# A minibinder against a Thiothrix peptidylprolyl isomerase

Our starting design is an 80-residue minibinder that sets a four-stranded sheet against a peptidylprolyl isomerase from Thiothrix. None of the binders here has been made or assayed, so every structure and outcome is a computed prediction.

The target sequence: MTASPEKVAAGKVVQFTYRIADRHGEIMEQVDLPLSMVFMRHNRLYDVVEKALVGCRVGDEVSVDVPAVDGAWGEADADLILVQDIEHVPPPYRKIGAEAQFQSENGEIKTFRVTSVTEDSVTLDGNHPFAGQTMTFHVKVIAIRDASKDELLHGIESGAPTDFGNTTIH

The starting binder: QKEEWKEKLLEALKKLKEEGDDFEKLESKNIQVLIIINGGRVFVYLYNPKTGKFILKIFDFSDDVEDIVEKISEWYAELQ

Modelled complex:
């Protein structure tokens, strides 16, 4: 365990919390129970977020904009937006938030969520909820320590109960 | 009867593919079939209002139309 003057750098295990906000500042995802990572192994945070943490100390918070091209969510695909006359849409899918799960031939499921209902039309959107958006990552450093030889070799932190069901951060 | 349905379905799919239409609706014996073309993809919705059951499928429209007819016909039969 290293002292609190330690700085985030390669060779460290960093414990952190995060929030992800959309373009309007609405929090779309939040983790309050700290996660740990072997720093610069890019298996918990996106590269641009990890780079922003370099040199941070315990208690520091960074805010990093991650454009869609750098995120796993990607750009919006207009071909995944269906606008249909409401009379053509089956009744279960005429309300905002309804989900239509289309199955492809290889068994994969593509979920289309109803995002708009007007008097005359229904819009279904098959894109990732973050698609096409720049998302703001707010990351707070909770603890920093030297990584052990085994942690560096494997790139996986040990001794910390902070792996929240193997959740991968965007 | 059954062959007439398949002929109508084949005709509808050819119309969508060849004429650039983006929507067709077919109905036979309590089953509604909606076919939507968007972005080179085919979205198929089959609905039986008597049972409330439905089947939703998505394909690339580059597939053999006759194969698509057979698949939709199988799903149609499942909803009977």
């Amino acid at each position: 365990m290293t002292a609190s003057p330690e700085k985030v750098a390669a060779g460290k295990v960093v414990q952190f919390t995060y929030r992800i906000a959309d373009r309007h500042g609405e929090i779309m995802e939040q983790v309050d129970l700290p996660l740990s990572m072997v720093f610069m192994r890019h298996n918990r945070l996106y590269d641009v977020v990890e780079k922003a943490l370099v040199g941070c100390r315990v208690g520091d918070e960074v805010s990093v904009d991650v454009p869609a091209v750098d995120g796993a969510w990607g750009e919006a695909d207009a071909d995944l937006i269906l606008v249909q006359d409401i009379e053509h849409v089956p009744p279960p899918y005429r309300k905002i938030g309804a989900e239509a799960q289309f199955q492809s031939e290889n068994g994969e499921i593509k979920t289309f969520r109803v995002t708009s209902v007007t008097e005359d039309s229904v819009t279904l959107d098959g894109n990732h909820p973050f698609a096409g958006q720049t998302m703001t990552f707010h990351v707070k450093v909770i603890a920093i320590r030297d990584a052990s030889k085994d942690e560096l070799l494997h790139g996986i932190e040990s001794g910390a109960p902070t792996d929240f069901g193997n959740t991968t951060i965007h | 009867q059954k062959e007439e349905w398949k002929e109508k379905l084949l005709e509808a799919l050819k119309k969508l593919k060849e004429e650039g239409d983006d929507f067709e609706k077919l109905e036979s014996k309590n089953i509604q079939v909606l076919i939507i073309i968007n972005g080179g993809r085919v979205f198929v919705y089959l609905y039986n209002p008597k049972t409330g059951k439905f089947i939703l499928k998505i394909f690339d429209f580059s597939d053999d139309v006759e194969d698509i007819v057979e698949k939709i016909s199988e799903w149609y039969a499942e909803l009977q």

The binder's fourth strand pairs with a target strand, with Leu56 and Ile58 making backbone hydrogen bonds to target Gln103. Their side chains join binder Phe43 around target Phe102. To one side, binder Tyr45 and Phe54 meet a target loop at Pro90 and Tyr93, while binder Phe23 and Leu34 rest against His88 in a short target helix. Binder Asn38 hydrogen-bonds to the backbone of target Asp79 and Ile81, and binder Lys71 forms a salt bridge with target Glu105.

Each variant adds mutations to the best design so far, the incumbent, and is compared with it.

## The strand pairing and the target's His88 helix

We begin with Leu34 to Glu and Leu56 to Phe, a variant that is predicted to bind worse. Originally Leu34 lies against target His88, and Leu56 against target Ala100, Gln101 and Phe102. The variant yields no reliable docked arrangement, so we cannot describe its contacts. A rigid ring might crowd the strand pairing, or a carboxylate might be costly to bury, but the two mutations cannot be separated. The starting design stays.

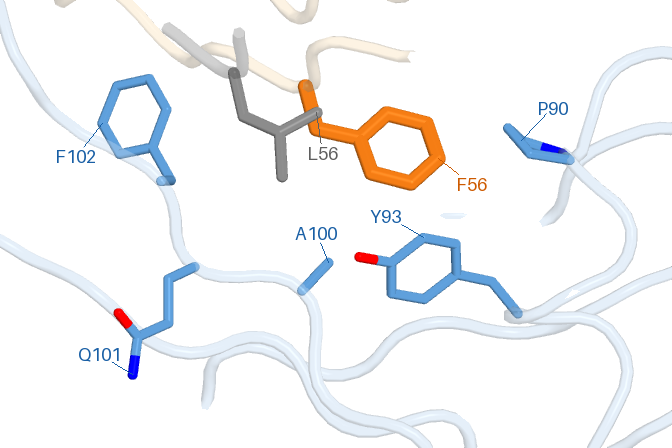
Binder Leu56 to Phe near target Pro90, Tyr93, Ala100, Gln101 and Phe102, with the old side chain gray, the new one orange and the target's residues blue. Only one of the repeated predictions is pictured each time, with dashes for its possible hydrogen bonds; the text counts only contacts that most of the models share.

Lys25 to Phe, by itself, is superior by the score. The lysine has no consistent partner, whereas the phenylalanine packs against target His88. Nearby, binder Tyr45 gains contact with target Phe102, and binder Tyr47 with target Pro90 and Pro91. An aromatic ring offers histidine a broad, flat surface, and it may also help settle the sheet against the target. This becomes the incumbent.

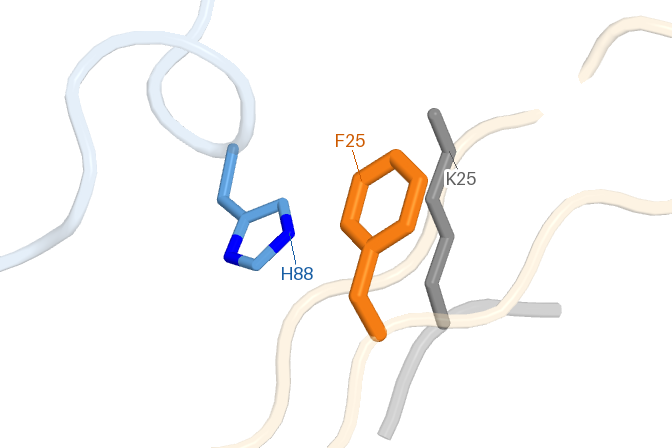
Binder Lys25 to Phe beside target His88.

Adding Leu34 to Asn and Asn38 to Lys gives a design predicted to bind better. Asn34 trades leucine's packing on target His88 for hydrogen bonds to that residue's backbone and to target Gln84. Asn38 was bonding to the backbone of target Asp79 and touching Leu82; Lys38 bonds to the backbone of target Ala78 and Ile81 and lies along Asp79.

Binder Leu26 and Gln32 now cover target His88 in place of Phe23 and Phe25, and Gln32 bonds to the backbone of target Glu87. Satisfying exposed backbone groups plausibly helps, although neither mutation can claim the gain alone. Both are carried forward.

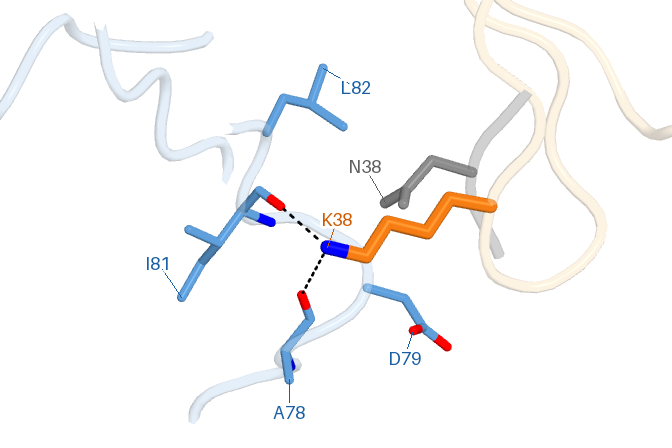
Binder Asn38 to Lys with target Ala78, Asp79, Ile81 and Leu82.

## Near the target's Lys110 and Glu105

The pair Ile58 to Lys and Lys71 to Leu is inferior by the score. Lys58 keeps isoleucine's backbone bond to target Gln103 and its packing on target Phe102, Ser104 and Lys110, but it puts one positive charge beside another. Leu71 still touches target Glu105 but cannot form the salt bridge, and binder Phe59 loses contact with that glutamate. Either electrostatic change could be responsible, and we keep neither.

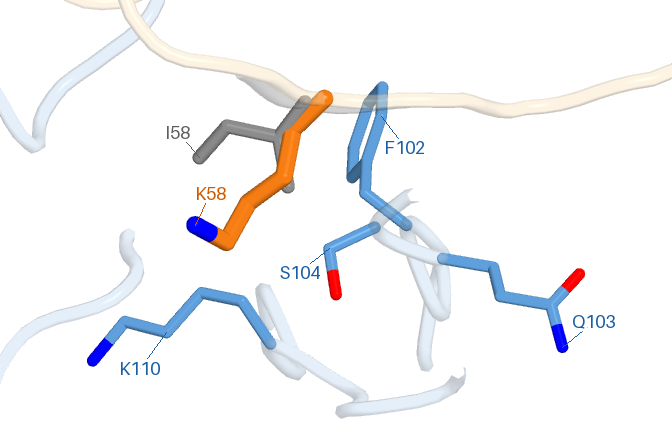
Binder Ile58 to Lys with target Phe102, Gln103, Ser104 and Lys110.

## The target's proline loop and neighboring helix

With Glu24 to Phe and Phe54 to Gly, predicted binding is about the same. Glu24 only grazes target Gln84, and Phe24 finds no lasting partner. Glycine gives up the packing of Phe54 on target Pro90 and Tyr93. Meanwhile binder Phe25 replaces Leu26 and Gln32 at target His88, and binder Ile36 reaches target Leu82. Those shifts may compensate, or the ring at 54 may contribute little. The incumbent stands.

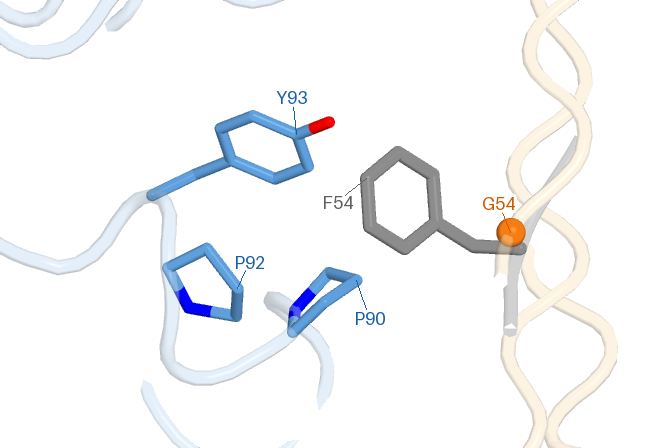
Binder Phe54 to Gly near target Pro90, Pro92 and Tyr93.

Leu26 to Phe with Phe54 to Trp also comes out level by the score. Phe26 meets target His88 as leucine does. Trp54 shifts from target Pro90 to Pro92 and adds a hydrogen bond to its contact with target Tyr93, while binder Gln32 lets go of the helix. The larger rings seem to exchange contacts without a net gain, and neither is retained.

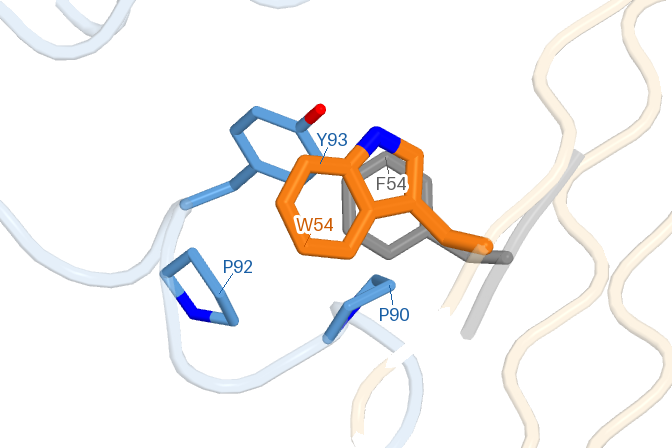
Binder Phe54 to Trp near target Pro90, Pro92 and Tyr93.

Leu26 to Ile alone leaves predicted binding essentially unchanged. Both isomers pack on target His88, suggesting that this contact is insensitive to where the side chain branches. Leucine stays.

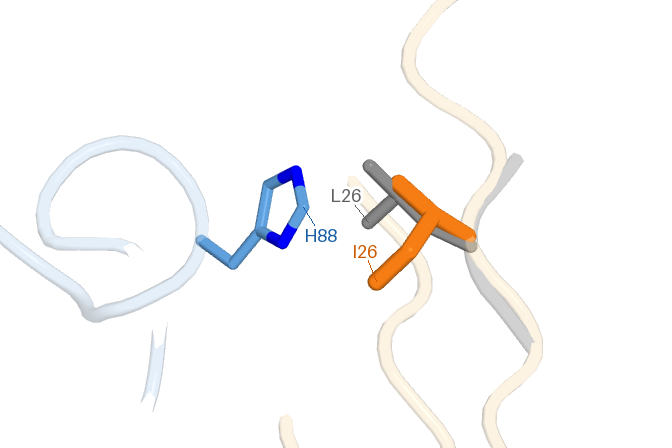
Binder Leu26 to Ile beside target His88.

## Around the target's Phe102 and Gln103

Next come Tyr45 to Met, Phe54 to His and Ile58 to Glu, and together they are predicted to bind better. Where Tyr45 touches target Gln84 and Phe102, the flexible methionine spans target Pro90 and Phe102. His54 preserves packing on target Pro90 and Tyr93 and adds a hydrogen bond to the tyrosine. Glu58 gives up contact with target Phe102 and Ser104, but keeps the backbone bond to Gln103 and stays against Lys110. Its negative charge may suit that lysine, though no salt bridge appears.

Elsewhere, binder Phe25 again takes over target His88 from Leu26 and Gln32, binder Ile36 reaches target Leu82, and binder Asp21 comes near the similarly charged target Asp79. The credit belongs to the three mutations jointly, and all enter the new incumbent.

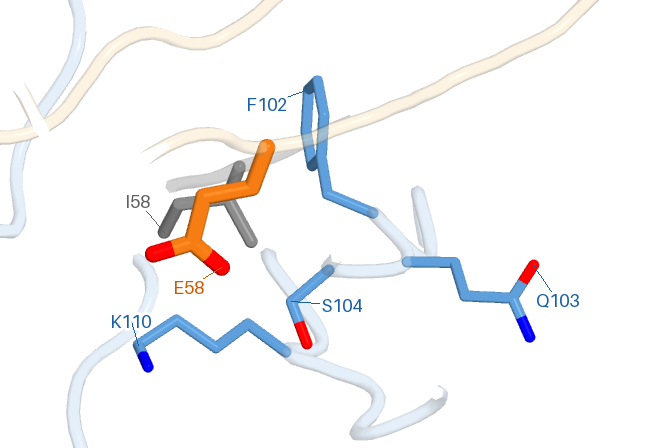
Binder Ile58 to Glu with target Phe102, Gln103, Ser104 and Lys110.

Combining Phe43 to Tyr, Lys57 to Arg and Glu66 to Gln makes no appreciable difference to the score. Tyr43 occupies the same patch as phenylalanine, formed by target Leu82, Phe102 and Phe112. Arg57, like lysine, packs against and hydrogen-bonds to target Gln103. Position 66 has no stable contact in either form. Binder Glu58 picks up target Phe102 and Ser104, but the incumbent holds.

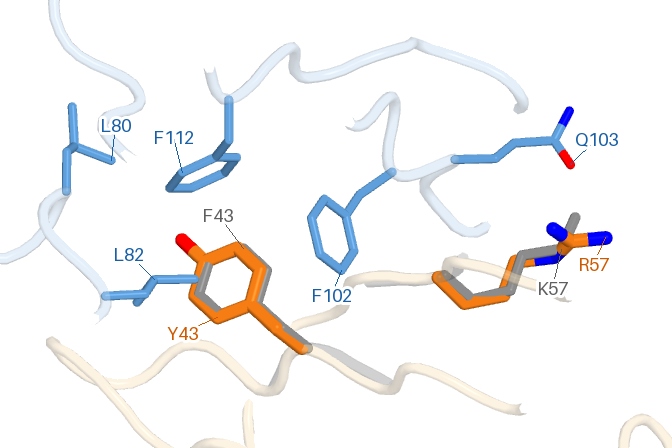
Binder Phe43 to Tyr and Lys57 to Arg with target Leu80, Leu82, Phe102, Gln103 and Phe112.

Arg41 to Phe with Lys57 to Arg is predicted to bind about as well as the incumbent. Phe41 replaces a positive charge near target Lys110 with a ring that packs against it. Binder Phe43 also reaches that lysine, and Glu58 again meets target Phe102 and Ser104. Arg57 stays against target Gln103 but loses the hydrogen bond. Removing a repulsion sounds helpful, yet no net benefit shows, and the pair is set aside.

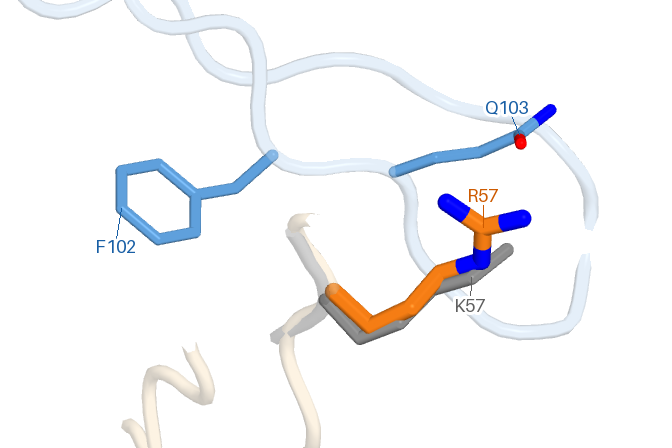
Binder Lys57 to Arg with target Phe102 and Gln103.

Taken alone, Lys57 to Arg ties by the score and is not adopted. Arginine again packs on target Gln103 without lysine's hydrogen bond, while binder Asn34 gains packing on target His88. That side-chain bond therefore appears dispensable, at least when another long, basic residue fills the position.

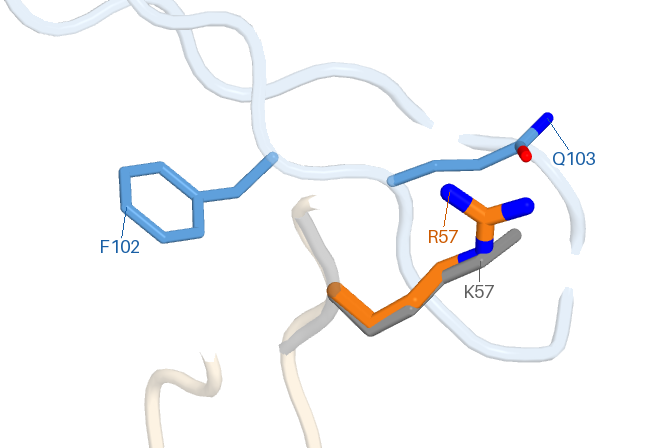
Binder Lys57 to Arg beside target Phe102 and Gln103.

## The binder's first strand and the target's hydrophobic patch

Phe23 to Ser has no clear effect on predicted binding. In the incumbent, Phe23 only brushes target Gln84 and His88. Serine keeps a faint contact with Gln84, and binder Asn34 packs on the histidine. A ring this loosely engaged is apparently expendable, but removing it earns nothing, so it stays.

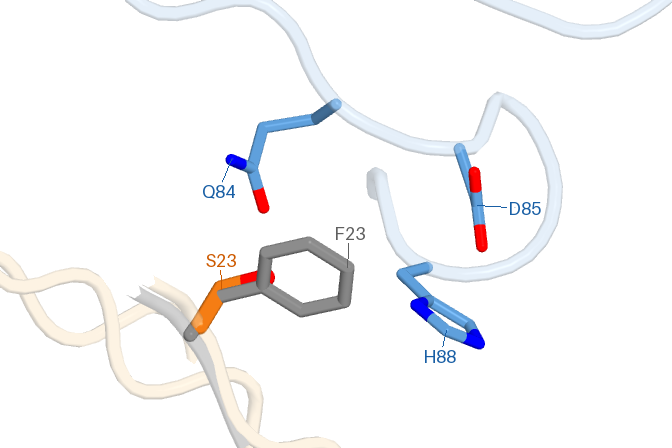
Binder Phe23 to Ser near target Gln84, Asp85 and His88.

A variant carrying Phe23 to Ser, Phe43 to Tyr and Lys53 to Glu is on a par with the incumbent by the score. Ser23 just skims target Gln84, and Tyr43 adds target Lys110 to phenylalanine's contacts. The charge reversal at 53 involves no persistent target contact, which may explain why it is tolerated. None is kept.

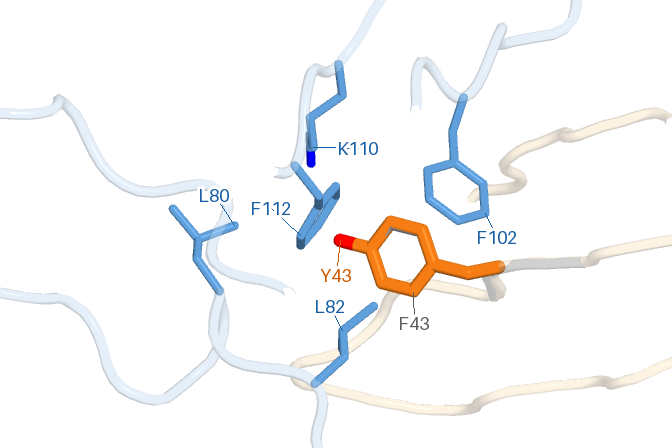
Binder Phe43 to Tyr with target Leu80, Leu82, Phe102, Lys110 and Phe112.

On its own, Phe43 to Tyr is predicted to bind much as before. The ring still sits on target Leu82, Phe102 and Phe112, and binder Glu58 gains target Phe102 and Ser104. The shared aromatic ring presumably does the work, with room for a hydroxyl but no reward for it. We retain phenylalanine.

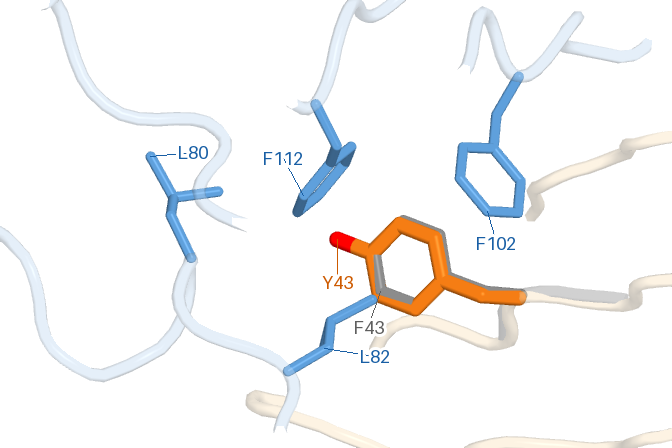
Binder Phe43 to Tyr with target Leu80, Leu82, Phe102 and Phe112.

Bringing together Phe23 to Ser, Phe43 to Tyr and Lys57 to Arg yields another draw by the score. Tyr43 now both packs on and hydrogen-bonds to target Lys110. Arg57 lies against target Gln103 without the hydrogen bond, and Ser23 remains peripheral. An exposed hydrogen bond competes with water, which may be why the new one does not unseat the incumbent.

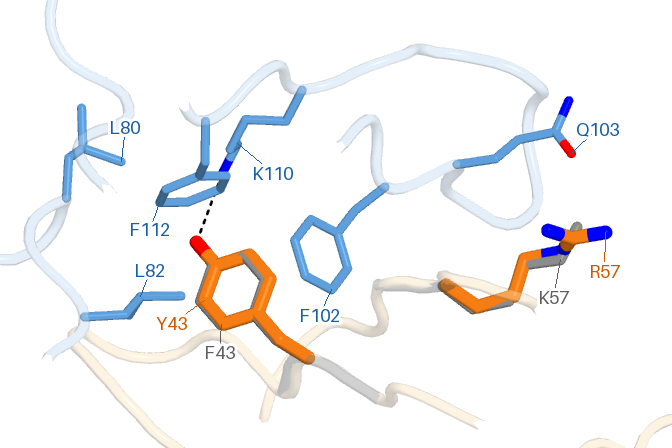
Binder Phe43 to Tyr and Lys57 to Arg with target Leu80, Leu82, Phe102, Gln103, Lys110 and Phe112.

## The paired strand and its surroundings

Glu58 to Leu is neutral for predicted binding. Leucine keeps the backbone bond to target Gln103 and the contact with Lys110, and adds packing on Phe102; binder Asn34 also meets target His88. So position 58 does not need a negative charge. Hydrophobic packing may offset whatever attraction glutamate supplies, and Glu58 remains.

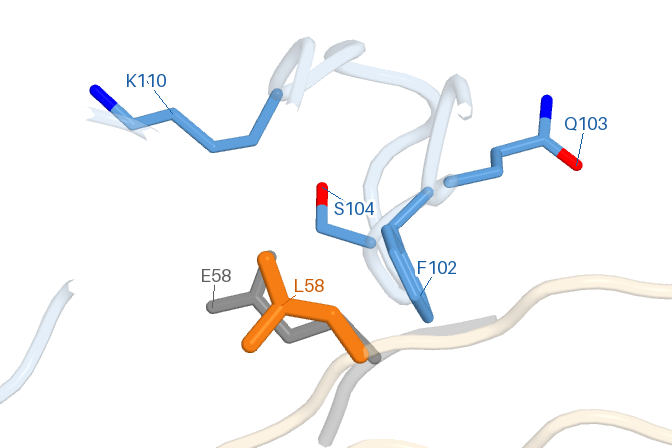
Binder Glu58 to Leu with target Phe102, Gln103, Ser104 and Lys110.

Phe23 to Ser paired with Lys57 to Arg roughly matches the incumbent by the score. Serine loses the glancing contact with target His88, and arginine touches target Gln103 without hydrogen-bonding to it. These mutations are as neutral together as apart, and both are left behind.

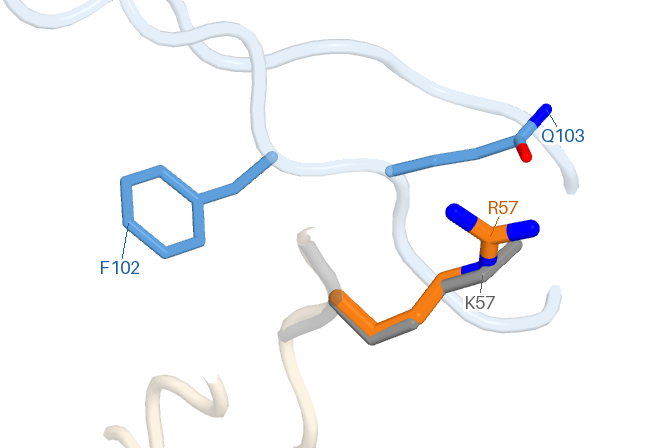
Binder Lys57 to Arg next to target Phe102 and Gln103.

With Phe43 to Tyr and Tyr76 to Trp, the prediction again scarcely moves. Tyr43 covers the usual hydrophobic patch and extends to target Lys110. Position 76, in the binder's second helix, has no regular contact with the target as either residue, so a larger ring has little to offer there. The incumbent is unchanged.

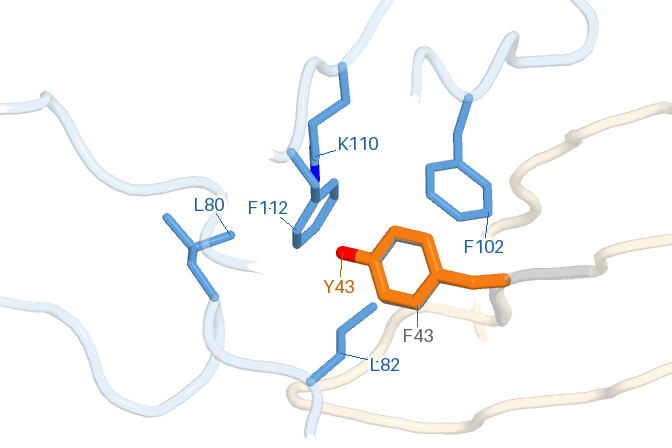
Binder Phe43 to Tyr among target Leu80, Leu82, Phe102, Lys110 and Phe112.

## What this target wants from a binder

The best design carries Lys25 to Phe, Leu34 to Asn, Asn38 to Lys, Tyr45 to Met, Phe54 to His and Ile58 to Glu. It is predicted to bind far better than the start, with a confidently modelled interface.

Its sequence: QKEEWKEKLLEALKKLKEEGDDFEFLESKNIQVNIIIKGGRVFVMLYNPKTGKHILKEFDFSDDVEDIVEKISEWYAELQ

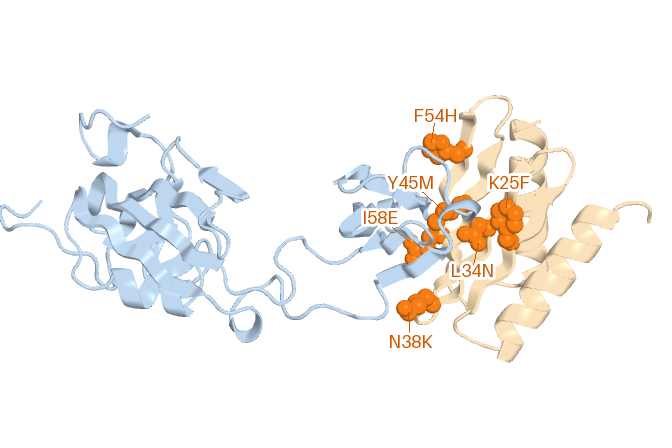
The whole final complex, with the target pale blue, the binder pale orange and the side chains that differ from the start as orange spheres.

The predictions favor a binder that pairs its backbone with target Gln103 through positions 56 and 58 and covers target Phe102 with nonpolar side chains: leucine at 56, phenylalanine or tyrosine at 43, and methionine at 45. Binder Ile36 extends that surface over target Leu82, and Tyr47 over the prolines. An aromatic ring at 25, facing target His88, is the only gain isolated to a single mutation.

Around this center, the favored designs use polar groups: Asn34 and Lys38 for the target's backbone, His54 for target Tyr93, and Lys71 for target Glu105. Their support comes from combined mutations, and position 54 seems forgiving. Position 58 accepts glutamate or leucine, 57 accepts lysine or arginine, and 23 and 26 tolerate the substitutions tried.

The predictions argue against combining Glu34 with Phe56, or placing lysine at 58 while removing the salt bridge at 71. They also give no reason to pursue extra bulk or hydrogen bonds at the rim for their own sake, since such contacts often appear with no gain in predicted binding.